The target is a GDSL-type esterase/lipase family protein from an unclassified Methylobacterium, and the sequence shown may be only one domain of it. Enzymes of this family are hydrolases that typically cut ester bonds.

Target sequence: MNLLRLIRASLKRGSLRAQRNLPVMGAAEPRGPILFMGDSITGLWGMHRTAQFIEHAFINRGIGGEMSGQVRARLAPAIAETQPTGVHILCGINDIAHRAAYGEDMDPRGNIAAMLAEARARGVRTWVGSLTPADWLIWGGIDPRDEITAMNAWLCDHAESMGAIYVDYHAVLATPSGSLLPEYSEDGLHLTPAGYAVMEPVLLAALQKQPHPPPWGTRPPRRSSGFG

The binder is a minibinder of 79 residues, built mostly from helices.

Starting binder sequence: METPEEKALQAQILAIAAKEAKKHAIELIRQYKSGEITREQAHERYQDYMAGAKSLLYIEFKALGLNTKAIKGFPRLLR

The site on the target has two characters. One part is a greasy helix near its start, where L3, L4, I7 and L11 offer oily side chains and R8 adds a positive charge. The other is a group of loops: G64 to E66, D135 to D143 with the aromatic W136 and W139, and E186 to H190 with its acidic E186 and D187.

In the starting binder, helix 1 laid I13, I16 and A17 against the target's greasy helix. Helix 2 placed R39, A42, H43 and Y46 over the tryptophan loop, and its E60 paired with the target's R8. The binder's last residue, R79, reached G65, N94 and W139.

Every structure here, and every gain, loss or tie, is a computed estimate; none was measured in a laboratory.

### Mutant 1: R79M

Consider R79M, a swap at the binder's last residue. Relative to the starting design, the predicted affinity for the target was raised. R79 had shared a backbone-to-backbone hydrogen bond with G65 and rested on N94 and W139. M79 kept all of that, and its backbone also bonded with S40 and N94. Elsewhere, the binder's L56 came to rest on the target's L4. Methionine is uncharged and greasy, which probably suits the face of W139. This mutant became the running best.

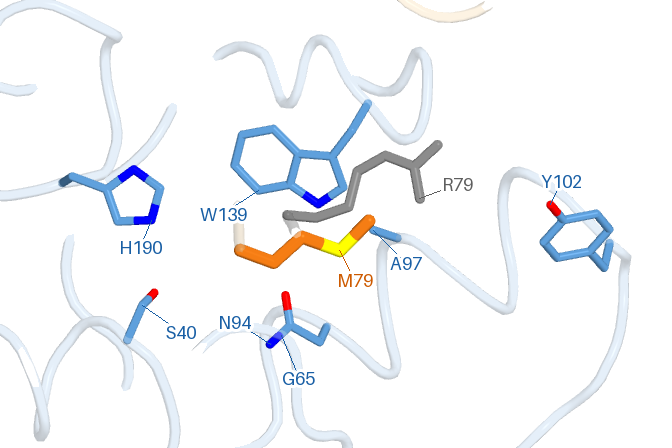
Close-up of R79M, with the old side chain in gray, the new one in orange and target residues including S40, G65, N94 and W139 in blue. Here and below, any dashes link polar atoms that lie close in one sampled model; the text follows the consensus of the predictions, so the two can differ.

### Mutant 2: K54M, L56V, M79R

Introducing K54M, L56V and M79R into the binder increased its predicted affinity for the target. The last swap restored the starting arginine. R79 still lay on W139, and its backbone bonded to S40 and H190, but the links to G65 and N94 were gone. V56, shorter than leucine, lost its hold on L4, while position 54 in helix 2 had no steady contact before or after. Elsewhere, the binder's R39 formed a salt bridge with the target's D143, though it also sat near the like-charged R145. That new charge pairing may have helped, but the three swaps can't be separated. All three were carried forward.

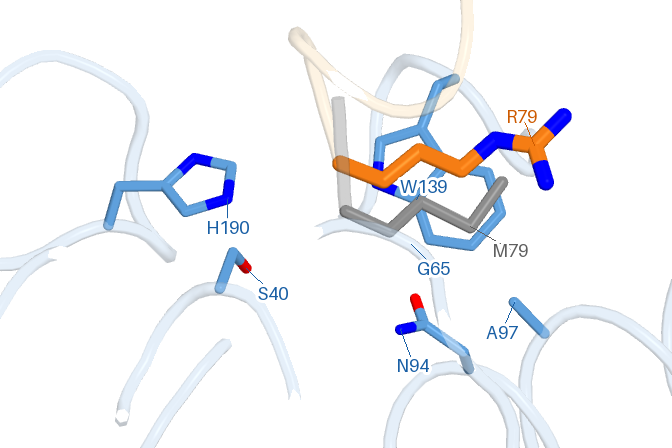
Close-up of M79R, with target residues including S40, W139 and H190.

### Mutant 3: I26S, E40A

The sequence containing I26S and E40A was predicted to bind the target far more loosely. In the running best, I26 on helix 1 lay against the target's E186, and E40 on helix 2 just brushed W136. With both swaps in place, the model no longer settled on a reliable way of docking, so there are no new contacts to compare. Both replacements are smaller, and serine is also polar, so lost contact surface is a likely cause. Which swap mattered more is unknown. The running best stayed as it was.

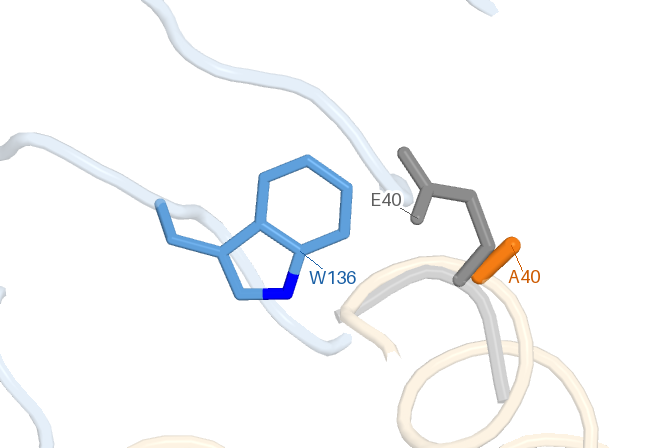
Close-up of E40A, with the variant laid onto the earlier design's pose and the target's W136 drawn.

### Mutant 4: Y32Q, L57I, R76Q

The complex between the target and the Y32Q, L57I, R76Q variant was predicted to bind about as tightly as the running best. On helix 1, Y32 had rested on W136, and Q32 lost that contact. On helix 3, R76 had lain against G65. Q76 stayed there, and its side chain added hydrogen bonds to the backbone of G64 and to Q70. Position 57 touched nothing steadily in either version, while R39 gained a salt bridge with D135. The new polar contacts may have made up for the lost aromatic one. The mutant was not adopted.

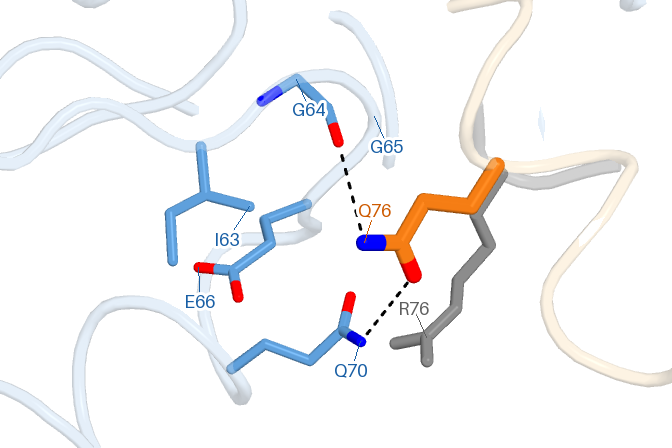
Close-up of R76Q, with the old binder laid onto the new pose and target residues including G64, G65 and Q70.

### Mutant 5: E27K, K62E

According to the structural model, E27K and K62E increased the predicted binding to the target. The first swap turned an acidic residue on helix 1 basic, and the second did the reverse on helix 2, leaving the binder's net charge the same. Neither position had a steady contact with the target before or after, so the contacts don't explain the gain. Both swaps were carried forward.

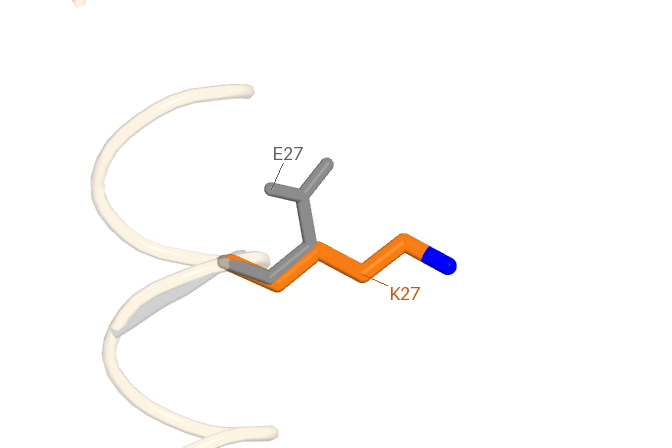
Close-up of E27K, with the old binder laid onto the new pose and no target residue near enough to be drawn.

### Mutant 6: A25Q, R30K, Y58R

Within the binder, the A25Q, R30K and Y58R changes together increased its predicted affinity for the target. On helix 1, A25 had only grazed I138, whereas the longer Q25 lay firmly against it. R30 had grazed E186, and K30 made no steady contact. Position 58 on helix 2 was clear of the target throughout. Nearby, the binder's K22 formed a salt bridge with D187 and I26 also settled on D187, while I29 let go of I138. Glutamine's greater reach and the new charge pair are plausible contributors, though no swap was tested alone. All three were kept, giving a new running best.

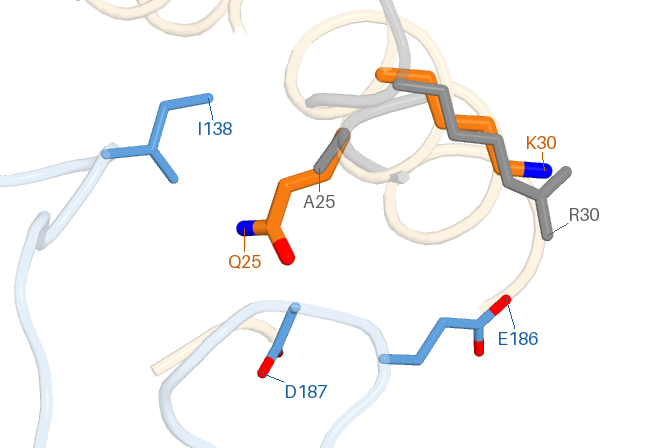
Close-up of A25Q and R30K, with the target's I138, E186 and D187.

### Mutant 7: E40W, V56M, R79Y

Consider E40W, V56M and R79Y. Relative to the running best, the predicted affinity of this binder for the target was lowered by a large margin. By this stage E40 rested on W136, V56 had settled against L3 and L4, and R79 lay on W139 with its backbone bonded to S40 and H190. The model found no dependable docking for the mutant. All three new side chains are bulkier or longer than those they replaced or, at position 79, uncharged and aromatic, so a poorer fit is possible. The blame can't be divided. The running best was kept.

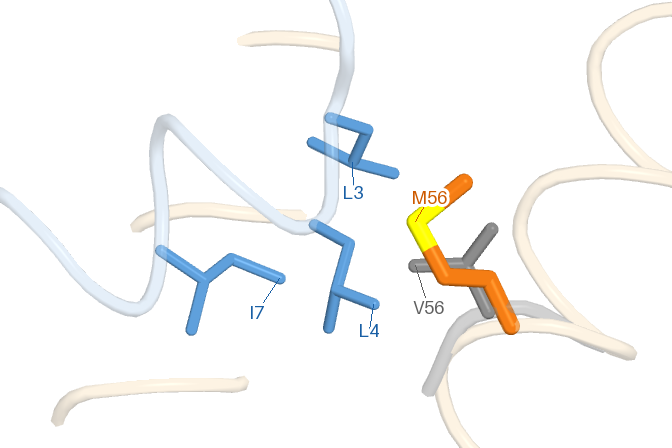
Close-up of V56M, with the variant laid onto the earlier design's pose and the target's L3, L4 and I7.

### Mutant 8: Q12E, V56L, R79W

Introducing Q12E, V56L and R79W into the binder sharply decreased its predicted affinity for the target. Q12, on helix 1, had lain against L11, V56 against L3 and L4, and R79 against W139. Again no trustworthy docked arrangement emerged. Q12E placed a negative charge beside a greasy leucine, which may have been unwelcome, but the other two swaps are equally open to suspicion. Leucine at 56 was the starting residue, so it was not unworkable in an earlier background. Nothing was carried forward.

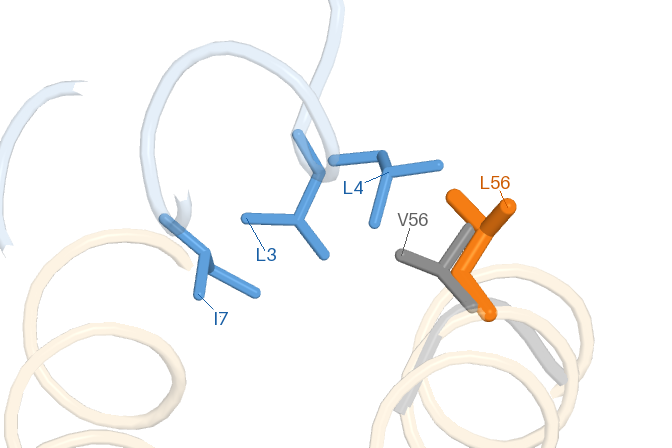
Close-up of V56L, with the variant laid onto the earlier design's pose and the target's L3, L4 and I7.

### Mutant 9: Q12E, H43Y, Y46F

The sequence containing Q12E, H43Y and Y46F was predicted to bind the target far more loosely, although this time the docking was clear enough to inspect. E12 actually gained contacts, touching L11, S15 and L16 and bonding through its side chain to the backbone of L16. F46 stayed on I138 and W139, as Y46 had. On helix 2, H43's side chain had bonded to the backbone of I138 and G141; Y43 lay on W139, G140 and G141 without those bonds. E40 also lost W136. The missing histidine bonds are a reasonable suspect, not a proven one. The running best stood.

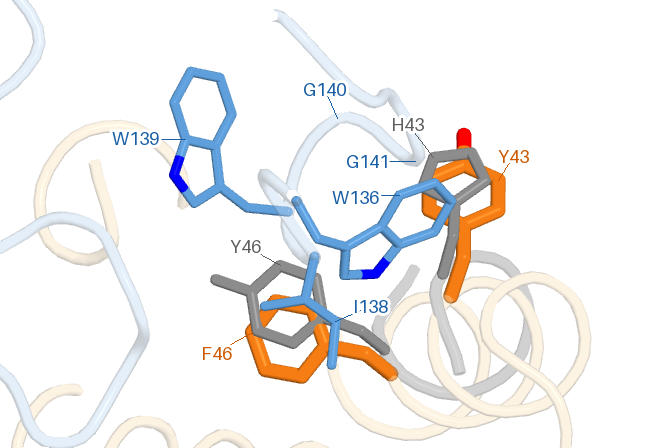
Close-up of H43Y and Y46F, with target residues including I138, W139, G140 and G141.

### Mutant 10: E2D, Q12K

The complex between the target and the E2D, Q12K variant was predicted to bind about as tightly as the running best. Position 2, in the loop before helix 1, touched nothing steadily in either form, and E2D kept the negative charge. K12 rested on L11 just as Q12 had. With the contacts essentially preserved, a tie is unsurprising. The mutant was not adopted.

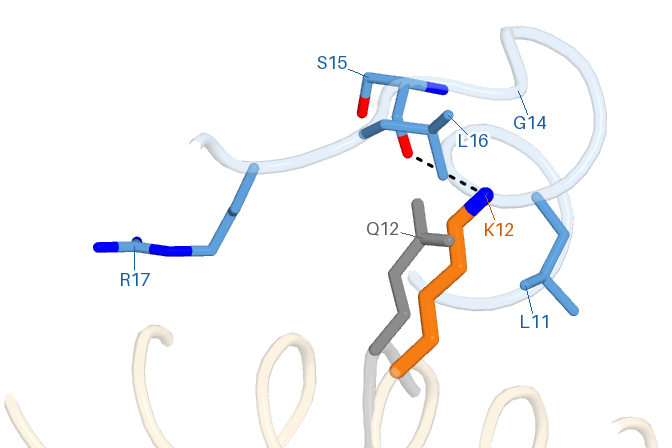
Close-up of Q12K, with target residues including L11, S15 and L16.

### Mutant 11: Q12K, Y32P

According to the structural model, Q12K and Y32P greatly decreased the predicted binding to the target. Before the swaps, Q12 lay on L11 and Y32 on W136; afterwards the docking could not be modelled with confidence. Proline tends to break helices, and position 32 lies in helix 1, so Y32P is the likelier culprit. Q12K had just appeared in a mutant that held level. Neither swap was kept.

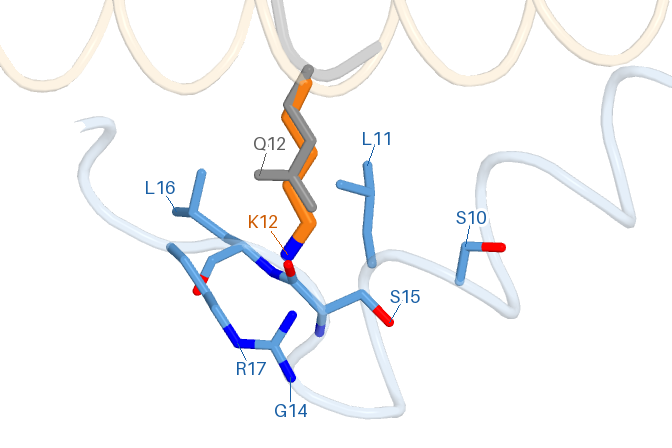
Close-up of Q12K, with the variant laid onto the earlier design's pose and target residues including L11, S15 and L16.

### Mutant 12: Q12K

Within the binder, the Q12K change on its own did not noticeably alter its predicted affinity for the target. K12 kept its place on L11, reached L16 as well, and made a side-chain hydrogen bond to the backbone of S15. These extra contacts brought no predicted gain, perhaps because they lie at the edge of a mostly greasy patch. The running best kept its glutamine.

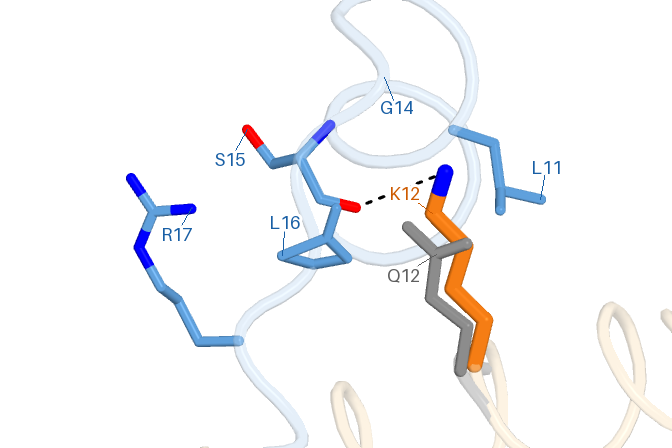
Close-up of Q12K as a lone swap, with target residues including L11, S15 and L16.

### Mutant 13: A17N, E40W

Consider A17N and E40W. Relative to the running best, the predicted affinity of this binder for the target was much lowered. A17 on helix 1 had lightly touched L3 and I7, and E40 had rested on W136. The mutant gave no docked arrangement worth trusting. Asparagine is larger and more polar than alanine, a poor match for two oily neighbors, but E40W may be just as responsible. Both were dropped.

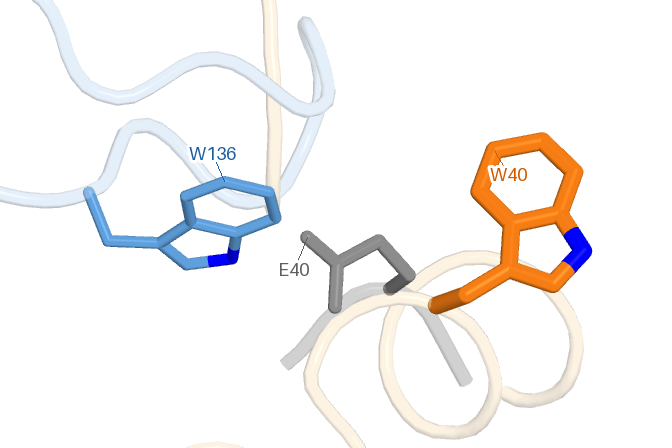
Close-up of E40W, with the variant laid onto the earlier design's pose and the target's W136.

### Mutant 14: R76M

Introducing R76M into the binder left its predicted affinity for the target about unchanged. M76 rested on G65, as R76 had, and I16 on helix 1 picked up a contact with L6. Arginine's charge had no partner on the target here, which may be why losing it cost nothing. The running best kept its arginine.

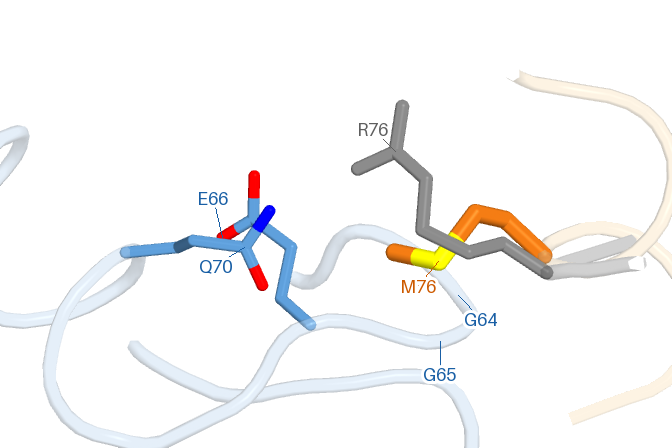
Close-up of R76M, with target residues including G64, G65 and Q70.

### Mutant 15: Q12K, L57I

The sequence containing Q12K and L57I was predicted to bind the target far more loosely. Q12 had lain on L11, and L57 on helix 2 had barely met I7. No reliable docking was found afterwards. This is hard to explain: Q12K alone had held level, and L57I had been part of an earlier mutant that also tied, in an older background. The contacts offer no clear reason. The running best was unchanged.

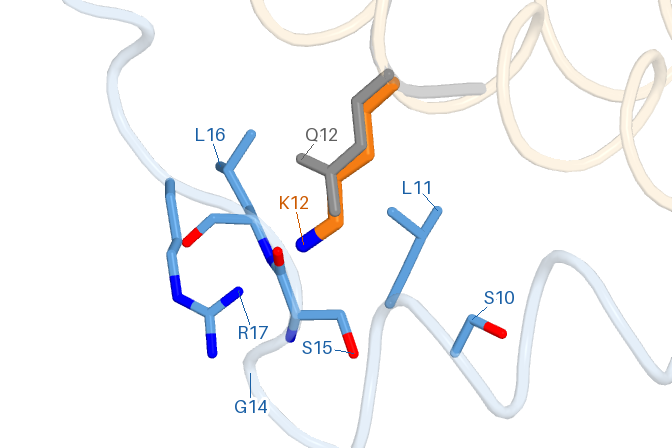
Close-up of Q12K from the pair with L57I, with the variant laid onto the earlier design's pose and target residues including L11 and S15.

### Mutant 16: Q12K, R39K

The complex between the target and the Q12K, R39K variant was predicted to bind far less tightly than the running best. R39 on helix 2 had rested on W136 and held a salt bridge with D143, despite the nearby R145. With lysine there, the model lost its confident docking. Since Q12K alone was neutral, suspicion falls on R39K. Lysine keeps the positive charge, so charge alone was apparently not enough. Neither swap was kept.

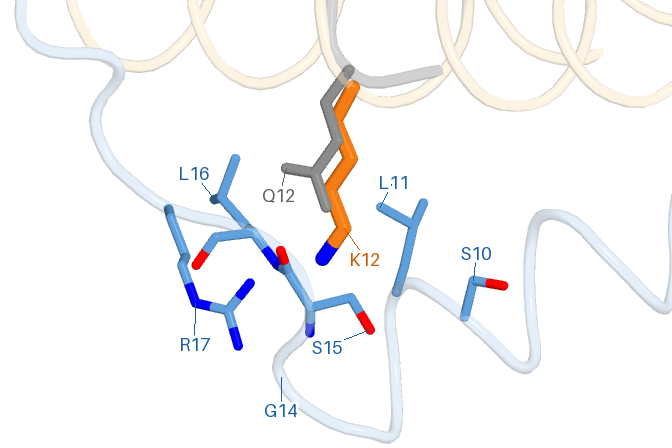
Close-up of Q12K from the pair with R39K, with the variant laid onto the earlier design's pose and target residues including L11 and S15.

### The overall best

The best design was the one that added A25Q, R30K and Y58R. It also carried K54M, L56V, E27K and K62E, and had arginine at position 79, as at the start. It was predicted to bind far more tightly than the starting design.

Final binder sequence: METPEEKALQAQILAIAAKEAKKHQIKLIKQYKSGEITREQAHERYQDYMAGAMSVLRIEFEALGLNTKAIKGFPRLLR

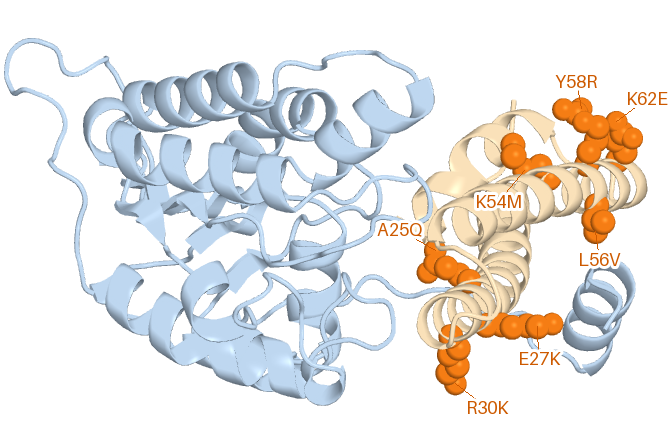
The whole final complex, with the target in pale blue, the binder in pale orange and the side chains that differ from the start as orange spheres.

### What this target wants from a binder

The predictions favor a greasy face on helix 1, with I13 and I16 against the target's I7 and L11, and a small residue at 17. Toward the acidic loop, they favor I26 on E186 and D187, with K22 pairing with D187. Glutamine at 25 came with a gain, though in company.

On helix 2, arginine at 39 looks most valuable, covering W136 and pairing with D143; lysine seems a poor stand-in. H43, which bonds to the loop backbone, and E60, which pairs with R8, are also worth keeping, although E60 was never varied. Valine at 56 suits the contact with L3 and L4, and E40 is best left alone, since both alanine and tryptophan appeared only in mutants that fared far worse.

Some positions are forgiving. Lysine matched glutamine at 12, and methionine matched arginine at 76. Position 79 worked with arginine or methionine, while tyrosine and tryptophan there appeared only in losing combinations.

The predictions advise against proline within helix 1 and caution against an acid at 12, though the latter was never tested alone. The gains from swaps that never touch the target, and the loss with L57I, are reminders that contacts tell only part of the story.